Mutating a minibinder against a YdaS/YdaT antitoxin

Target sequence: MNLNQYLNEIENSNRFAKRIGVPLPSVSHWRHNKRQVPLAKALLIESATNGLVTRKELRPDDWQTWWPELAKKEQTDSEKAA

Starting binder sequence: SMMKRKLRKILKKVIKIALKNLSKEELGPFKKVKKRVKAGKFNKKRAINIVKAAIDEVKMEKNPNKKAIKELKRLLKEVKAL

A model of the two together, with the target as the first chain:
């Protein structure tokens, strides 16, 4: 799920911002795609949401640059199954 | 190969600047990418993503080093020109 869905359906943005230790305006900018989620924050958010909001979802344009192991596992599983 | 050598040289500078100018909790992704750059595991698109992220993340520090940001922006122009 994306961050906006998570904050609408599971945990409101005020509670989420306090829980992960970030300013509420940062959460607002991230959920509305006004700013890219920082690399370490993408890891933090994925962990804090128990994987519901993933690093790939938070950084769709460059996650392979930072976490290529995620692509390797997915590609390898796909290629082996075929 | 000449392009790859130039890219590696620029990326070493970018990573050094990022490691000097980010708080401790933000360093992990750049330390990991440093290893890939040493191993030659990068291309122009990945280099651009690394420099852009370094700029964005240094800007988000409480006391951003403006000289560092200016140098990173200069290096981004260099990478894009290759």
């Amino acid at each position: 799920m994306n961050l906006n869905q998570y904050l609408n359906e599971i945990e409101n943005s005020n509670r989420f911002a306090k829980r992960i230790g970030v300013p509420l305006p940062s959460v607002s900018h991230w959920r509305h795609n006004k700013r890219q989620v920082p690399l370490a924050k993408a890891l933090l958010i994925e962990s804090a949401t128990n994987g519901l909001v993933t690093r790939k979802e938070l950084r769709p344009d460059d996650w392979q640059t930072w976490w290529p192991e995620l692509a390797k596992k997915e590609q390898t599983d796909s290629e082996k199954a075929a | 190969s000449m392009m790859k050598r130039k890219l590696r040289k620029i990326l070493k500078k970018v990573i050094k600047i990022a490691l000097k100018n980010l708080s401790k909790e933000e360093l992990g992704p750049f330390k990991k990418v440093k290893k890939r750059v040493k191993a030659g595991k990068f291309n122009k698109k990945r280099a651009i993503n690394i420099v852009k992220a370094a700029i964005d993340e240094v800007k988000m520090e409480k006391n951003p080093n403006k000289k560092a940001i200016k140098e990173l922006k200069r290096l981004l122009k260099e990478v894009k020109a290759l």

The target was a YdaS/YdaT antitoxin from a toxin-antitoxin system of Pseudomonadota, possibly a single domain of it. The 82-residue binder met it with helices 2 and 3. The site joined two stretches of the target, one around P38, L39 and K41 and the other running from D62 through T65 and W66 to P68 and E69. Target L39 and W66 offered a hydrophobic patch, with polar and charged groups nearby. All structures and binding changes were computed predictions, not bench measurements. Each step was made on the current lead, the best design up to that point, and compared with it.

Step 1 was A53W, in binder helix 3, where the small alanine rested against target W66. With this mutation, predicted affinity fell sharply, and the starting design remained the lead. The variant could not be placed reliably on the target. Probably a space that suited a methyl group had no room for an indole ring.

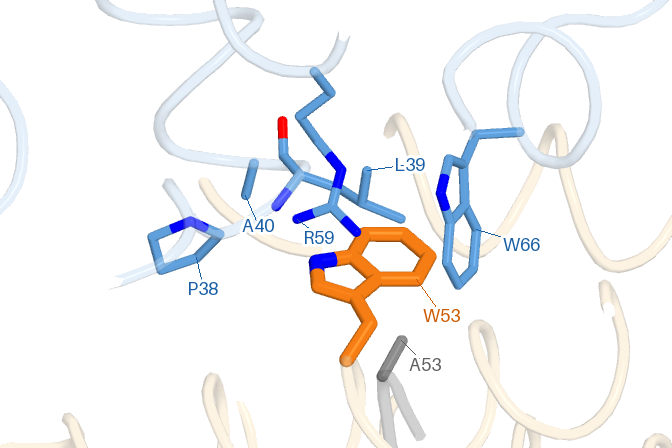
Binder A53W near target P38, L39 and W66, with the old side chain in gray, the new one in orange and target residues in blue. Only one of the repeated predictions is pictured each time, with dashes for its possible hydrogen bonds; a bond that most other predictions lack is treated as absent in the text.

Step 2 was R36Y/E57Y. Binder R36, in helix 2, hydrogen-bonded to the backbone of target W66 and lay against P68. Binder E57, in helix 3, touched target P38 and L39 and hydrogen-bonded to the L39 backbone. The computed effect on binding was strongly unfavorable, and the pair was dropped. No dependable complex emerged. Losing either backbone hydrogen bond could have been responsible, but this step did not separate them.

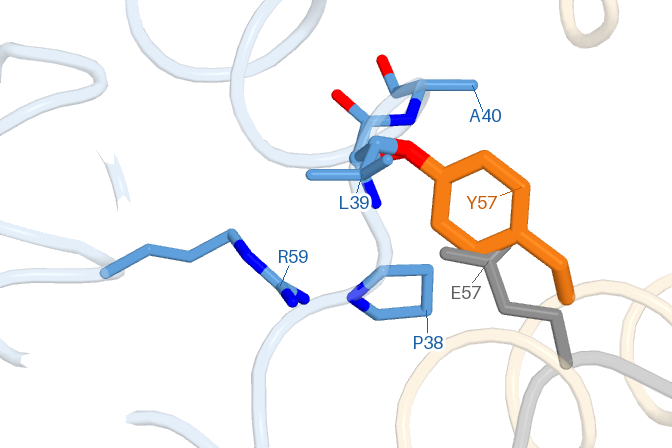
Binder E57Y beside target P38, L39, A40 and R59.

Step 3, E57R, changed only the glutamate that bonded to the backbone of target L39. Placed in the current lead, it seemed highly unfavorable to predicted binding and was not kept. Its binding position was uncertain. A carboxylate can accept a hydrogen bond from a backbone NH, whereas the arginine side chain is a donor of opposite charge, so it probably could not stand in.

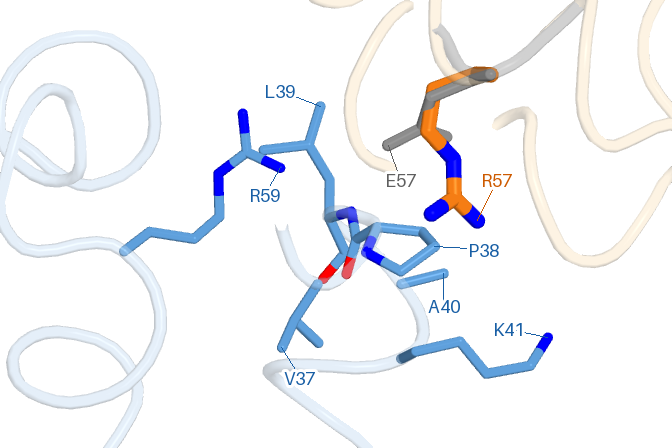
The E57R variant laid onto the lead's pose, with target P38, L39, K41 and R59.

Step 4 was V58A/M60E, both in helix 3. Binder V58 had no consistent contact with the target, while M60 leaned on target P38. In the calculation, the pair appeared to compromise binding, and the lead stood. The model settled on no clear arrangement. Glutamate may have been a poorer neighbor for the proline ring, or the shorter residue at 58 may have loosened the binder's own packing.

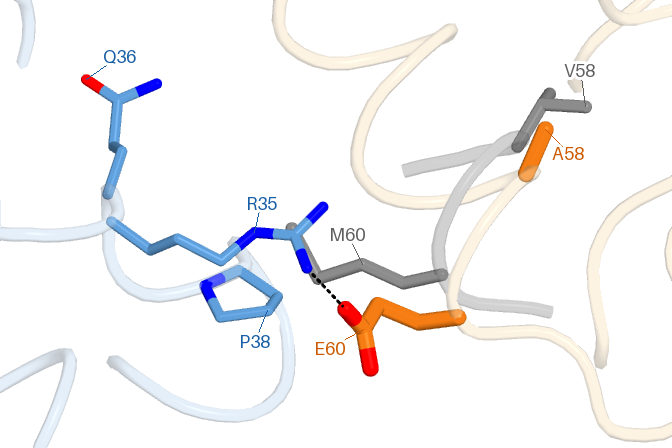
Binder V58A and M60E with target R35, Q36 and P38.

Step 5, K32Q/R36Q, neutralized two positive charges on helix 2. Binder K32 had formed a salt bridge with target E69, and R36 had reached the backbone of target W66 and the ring of P68. Modelled with the target, the variant was seemingly a much weaker binder and was set aside. It had no trustworthy pose. Positive charge may have helped beside this acidic stretch of the target, though neither mutation could be blamed individually.

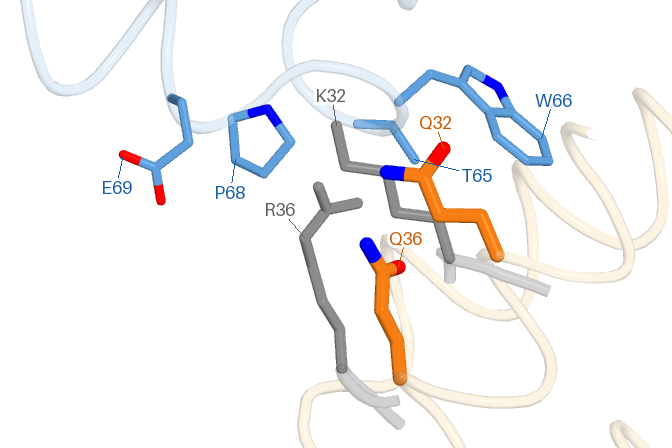
Binder K32Q and R36Q near target T65, W66, P68 and E69.

Step 6 was R36N, which replaced that same arginine next to target W66 and P68 while leaving binder K32 in place. Through this single change, expected affinity dropped steeply, and the lead kept R36. The new contacts could not be read with confidence. Asparagine can donate hydrogen bonds, but it probably lacked the reach or the charge that made arginine useful here.

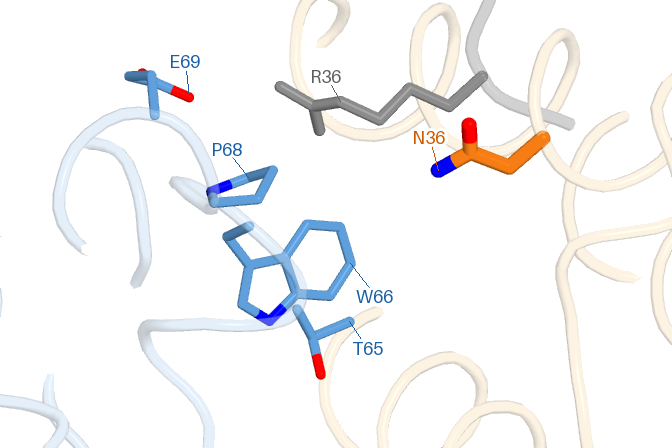
Binder R36N with target T65, W66, P68 and E69.

Step 7 was P29F/D56Y. Binder P29, in helix 2, sat against target L39 and W66, and D56, in helix 3, only grazed target Q36. The predicted effect on binding came out as very unfavorable, so neither mutation was retained. No well-defined complex was found. Phenylalanine might have crowded the patch or altered the helix where proline had been, but a cost from the tyrosine could not be excluded.

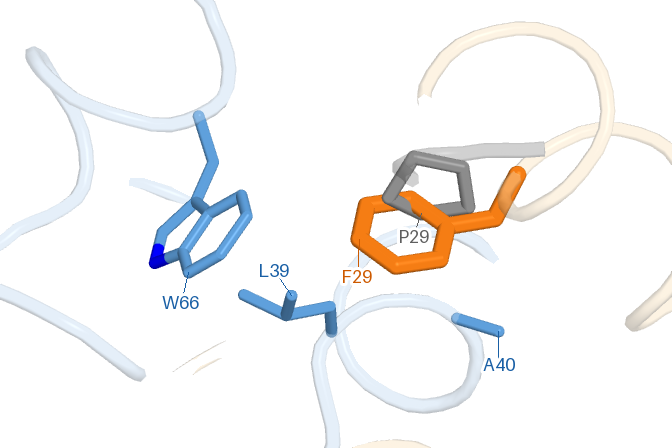
Binder P29F next to target L39, A40 and W66.

Step 8 was F30W, in helix 2, where the phenylalanine lay on target L39 and W66. This mutation seemed highly favorable to predicted binding, and the variant became the current lead. W30 touched the same target residues, while neighboring binder P29 lost its contact with W66. The larger indole probably covered the hydrophobic patch more fully, improving an existing contact without adding a partner.

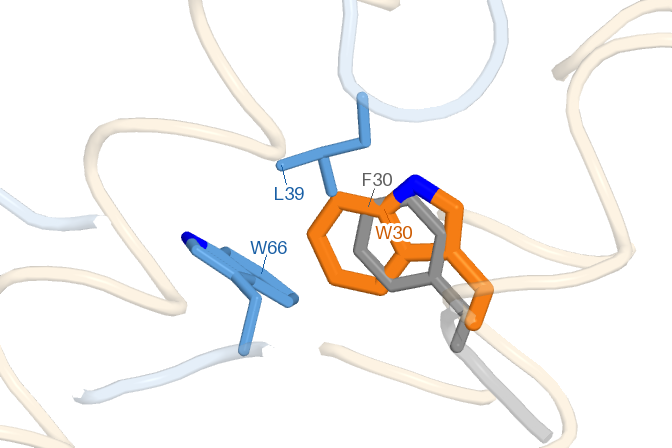
Binder F30W with target L39 and W66.

Step 9 added E26Y to the F30W lead. Binder E26, in helix 2, had formed a salt bridge with target K41. According to the prediction, the mutation appeared to weaken binding, and it was not carried forward. Y26 rested against target P38 and K41, and binder E25 took up a salt bridge with K41. These new contacts apparently did not make up for the original charge pair.

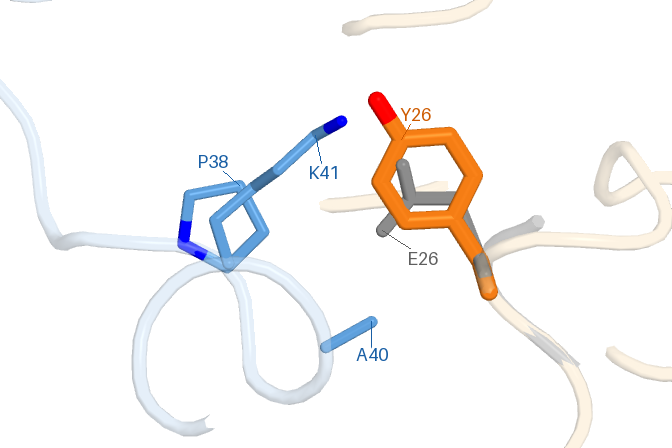
Binder E26Y beside target P38, A40 and K41.

Step 10 was R46K, in helix 3, where the arginine touched target T65. In the modelled complex this variant was seemingly a stronger binder, and F30W/R46K became the current lead. K46 still lay against T65 and kept the positive charge, so the contacts did not explain the gain. The slimmer lysine may simply have fitted more easily.

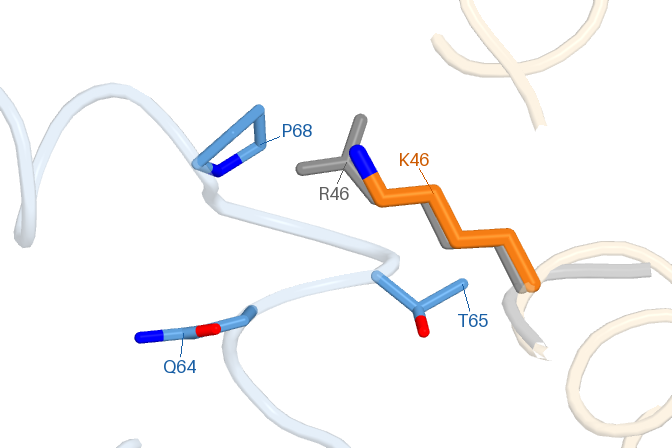
Binder R46K near target Q64, T65 and P68.

Step 11, E26L, put a hydrophobic side chain in place of the glutamate paired with target K41. With the binder so modified, its computed affinity fell a long way, and E26 stayed. The variant found no reliable position. As with tyrosine, losing the negative charge was the likely cost, though tyrosine may have recovered some of it through its ring contacts.

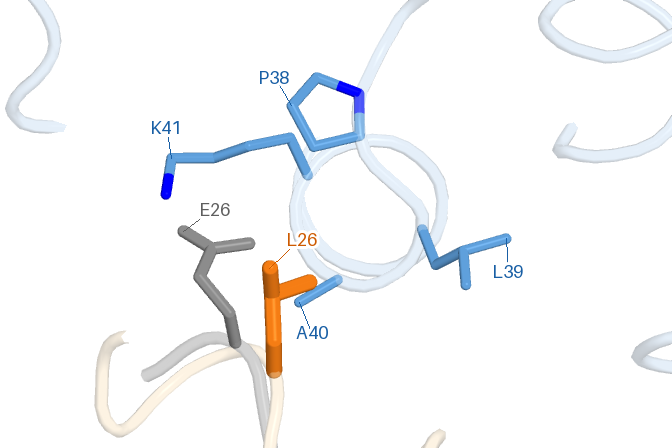
The E26L variant superimposed on the lead's pose, with target P38, L39, A40 and K41.

Step 12 was V33Y, at a helix 2 valine that sat against target W66. Its modelled effect on binding was strongly unfavorable, and the lead was unchanged. Y33 still touched W66, so no lost partner accounted for the result. A bulky, rigid ring may have disturbed the fit of the other binder residues around that tryptophan.

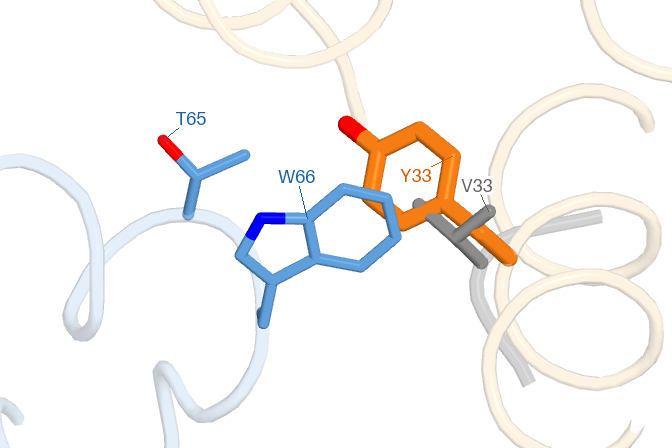
Binder V33Y next to target T65 and W66.

Step 13, E57G, removed the side chain that lay along target P38 and L39 and bonded to the L39 backbone. In the current lead, this seemed very damaging to predicted binding, and it was discarded. No convincing pose remained. Glycine could supply neither the side-chain packing nor the hydrogen bond, and it may also have destabilized helix 3.

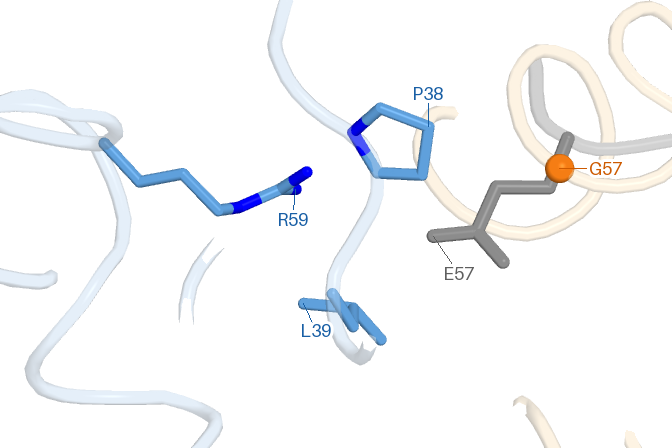
Binder E57G with target P38, L39 and R59.

Step 14 was E57L, exchanging the same glutamate at target P38 and L39 for a nonpolar residue that suits helices. By the calculation, it appeared to compromise binding severely, and E57 was retained. The binding geometry was unresolved. Taken with arginine and glycine, this suggested that bulk and helix stability were insufficient and that the carboxylate itself mattered.

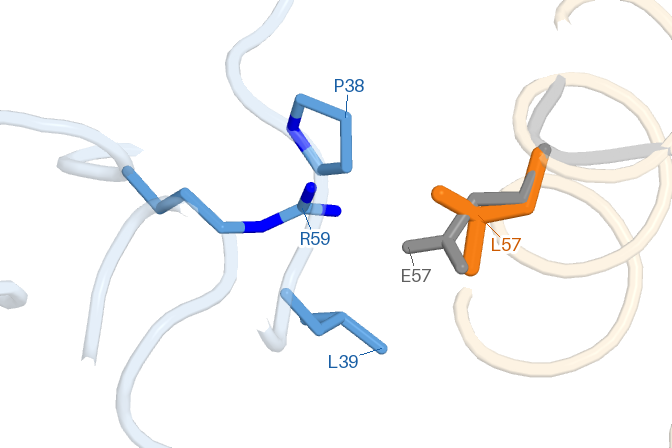
The E57L variant overlaid on the lead's pose, with target P38, L39 and R59.

Step 15 was E25I, in helix 2, where the glutamate only brushed target A40 and K41. Modelled in complex, the variant looked a far weaker binder and was not kept. I25 made the same glancing contacts, which left the loss unexplained. Possibly the glutamate helped through longer-range attraction to K41, or isoleucine was poorly suited to this peripheral position.

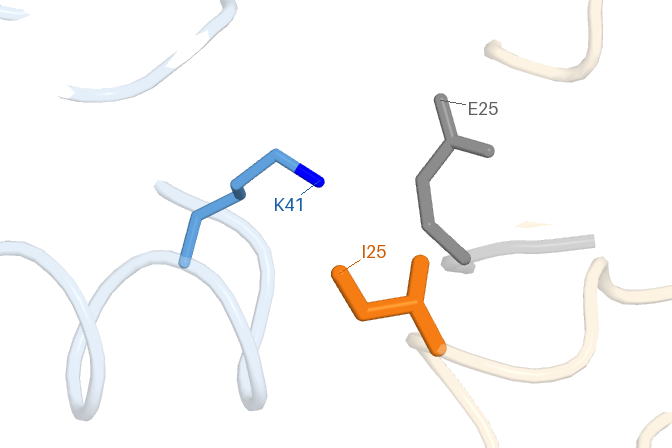
Binder E25I near target K41.

Step 16 was W30Y/I50Y. Binder W30 covered target L39 and W66 from helix 2, while I50 met target T65 and W66 from helix 3. The computed effect of the pair was heavily unfavorable, and both lead residues stayed. The complex could not be modelled with confidence. The tyrosines may have put hydroxyl groups into a nonpolar contact or spoiled its shape, with the share of each unknown.

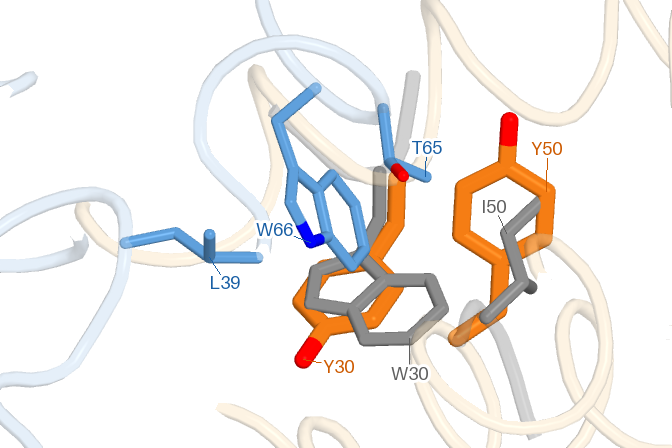
Binder W30Y and I50Y with target L39, T65 and W66.

Step 17 was V33Q/M60F. Binder V33 had touched target W66, and M60 had rested on target P38. Together the mutations seemed favorable to predicted binding, and both entered the current lead. Q33 stayed against W66 and added a hydrogen bond to the backbone of target T65, while F60 lay against target R35 instead of P38. Flexible glutamine may have fitted where tyrosine had been too bulky, and an aromatic ring can pair well with an arginine. Neither mutation was tested alone, so the gain belonged to the pair.

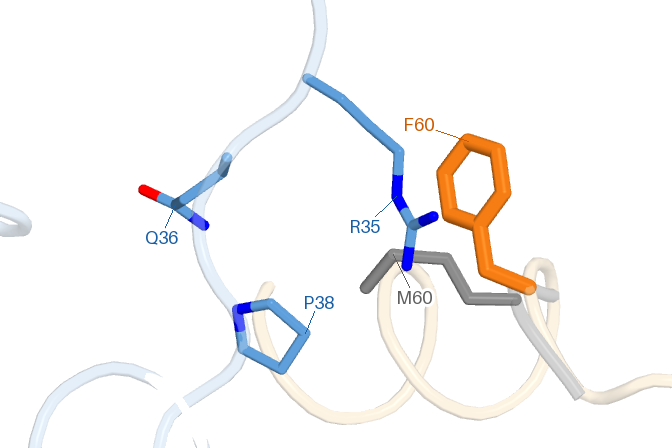
Binder M60F beside target R35, Q36 and P38.

Step 18 was Q33G/E57W. Binder Q33 touched target W66 and bonded to the T65 backbone, while E57 touched target P38 and L39 and bonded to the L39 backbone. With these changes, predicted affinity fell greatly, and the lead stood. No secure placement was obtained. Both hydrogen bonds were presumably lost, although the earlier results at position 57 suggested that replacing the glutamate could have been enough.

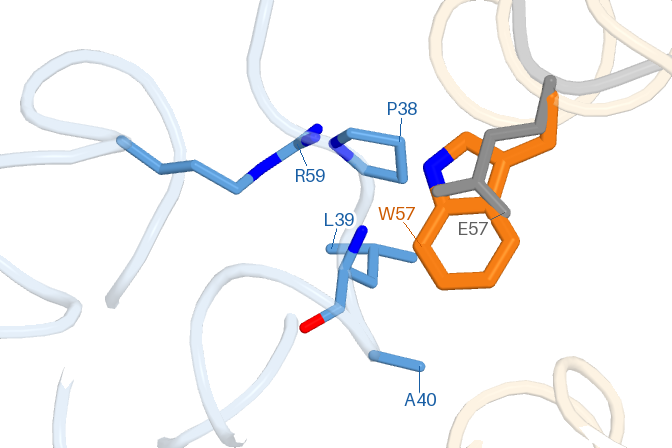
Binder E57W, with the variant laid onto the lead's pose, near target P38, L39, A40 and R59.

The best design overall was F30W/V33Q/R46K/M60F. It was predicted to bind far better than the starting design, and its interface was modelled with confidence.

Final binder sequence: SMMKRKLRKILKKVIKIALKNLSKEELGPWKKQKKRVKAGKFNKKKAINIVKAAIDEVKFEKNPNKKAIKELKRLLKEVKAL

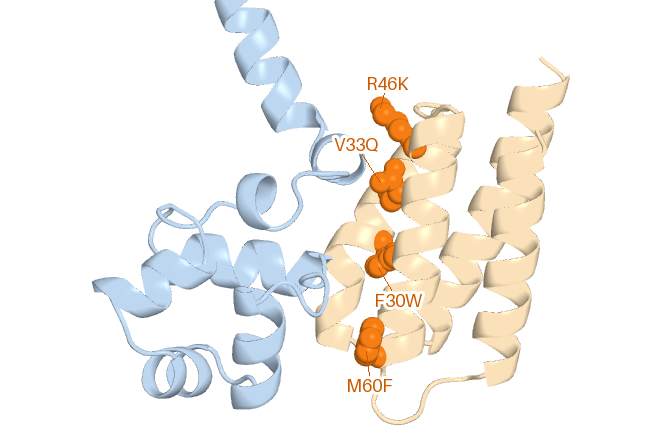
The whole final complex, with the target in pale blue, the binder in pale orange and the side chains changed by F30W/V33Q/R46K/M60F as orange spheres.

Taken together, the predictions favored a closely fitted hydrophobic surface over target L39 and W66. Tryptophan at binder position 30 gave the one large gain, supported by compact neighbors at P29, I50 and A53. Aromatic bulk was not generally helpful around this patch: it was very costly on its own at 33 and 53, and in paired mutations at 29 and 50.

Around that center, the predictions favored side chains able to hydrogen-bond to the target's backbone, above all binder E57 to target L39 and binder R36 to target W66. Every variant that replaced either fared much worse. Binder Q33 added a similar bond to target T65 and was favored jointly with F60, which lay against target R35. Lysine was preferred to arginine at binder position 46. Binder N49 kept its contacts with target D62 and T65 but was never varied, and the starting salt bridge from binder K32 to target E69 was absent from the final interface.

Near target K41, the predictions favored keeping glutamate at both binder positions 25 and 26, even though E25 made little direct contact. The changes to avoid, on this computed evidence, were trading those acids for hydrophobic residues, shortening binder R36, replacing binder E57, and crowding target W66 with large rings at positions other than 30.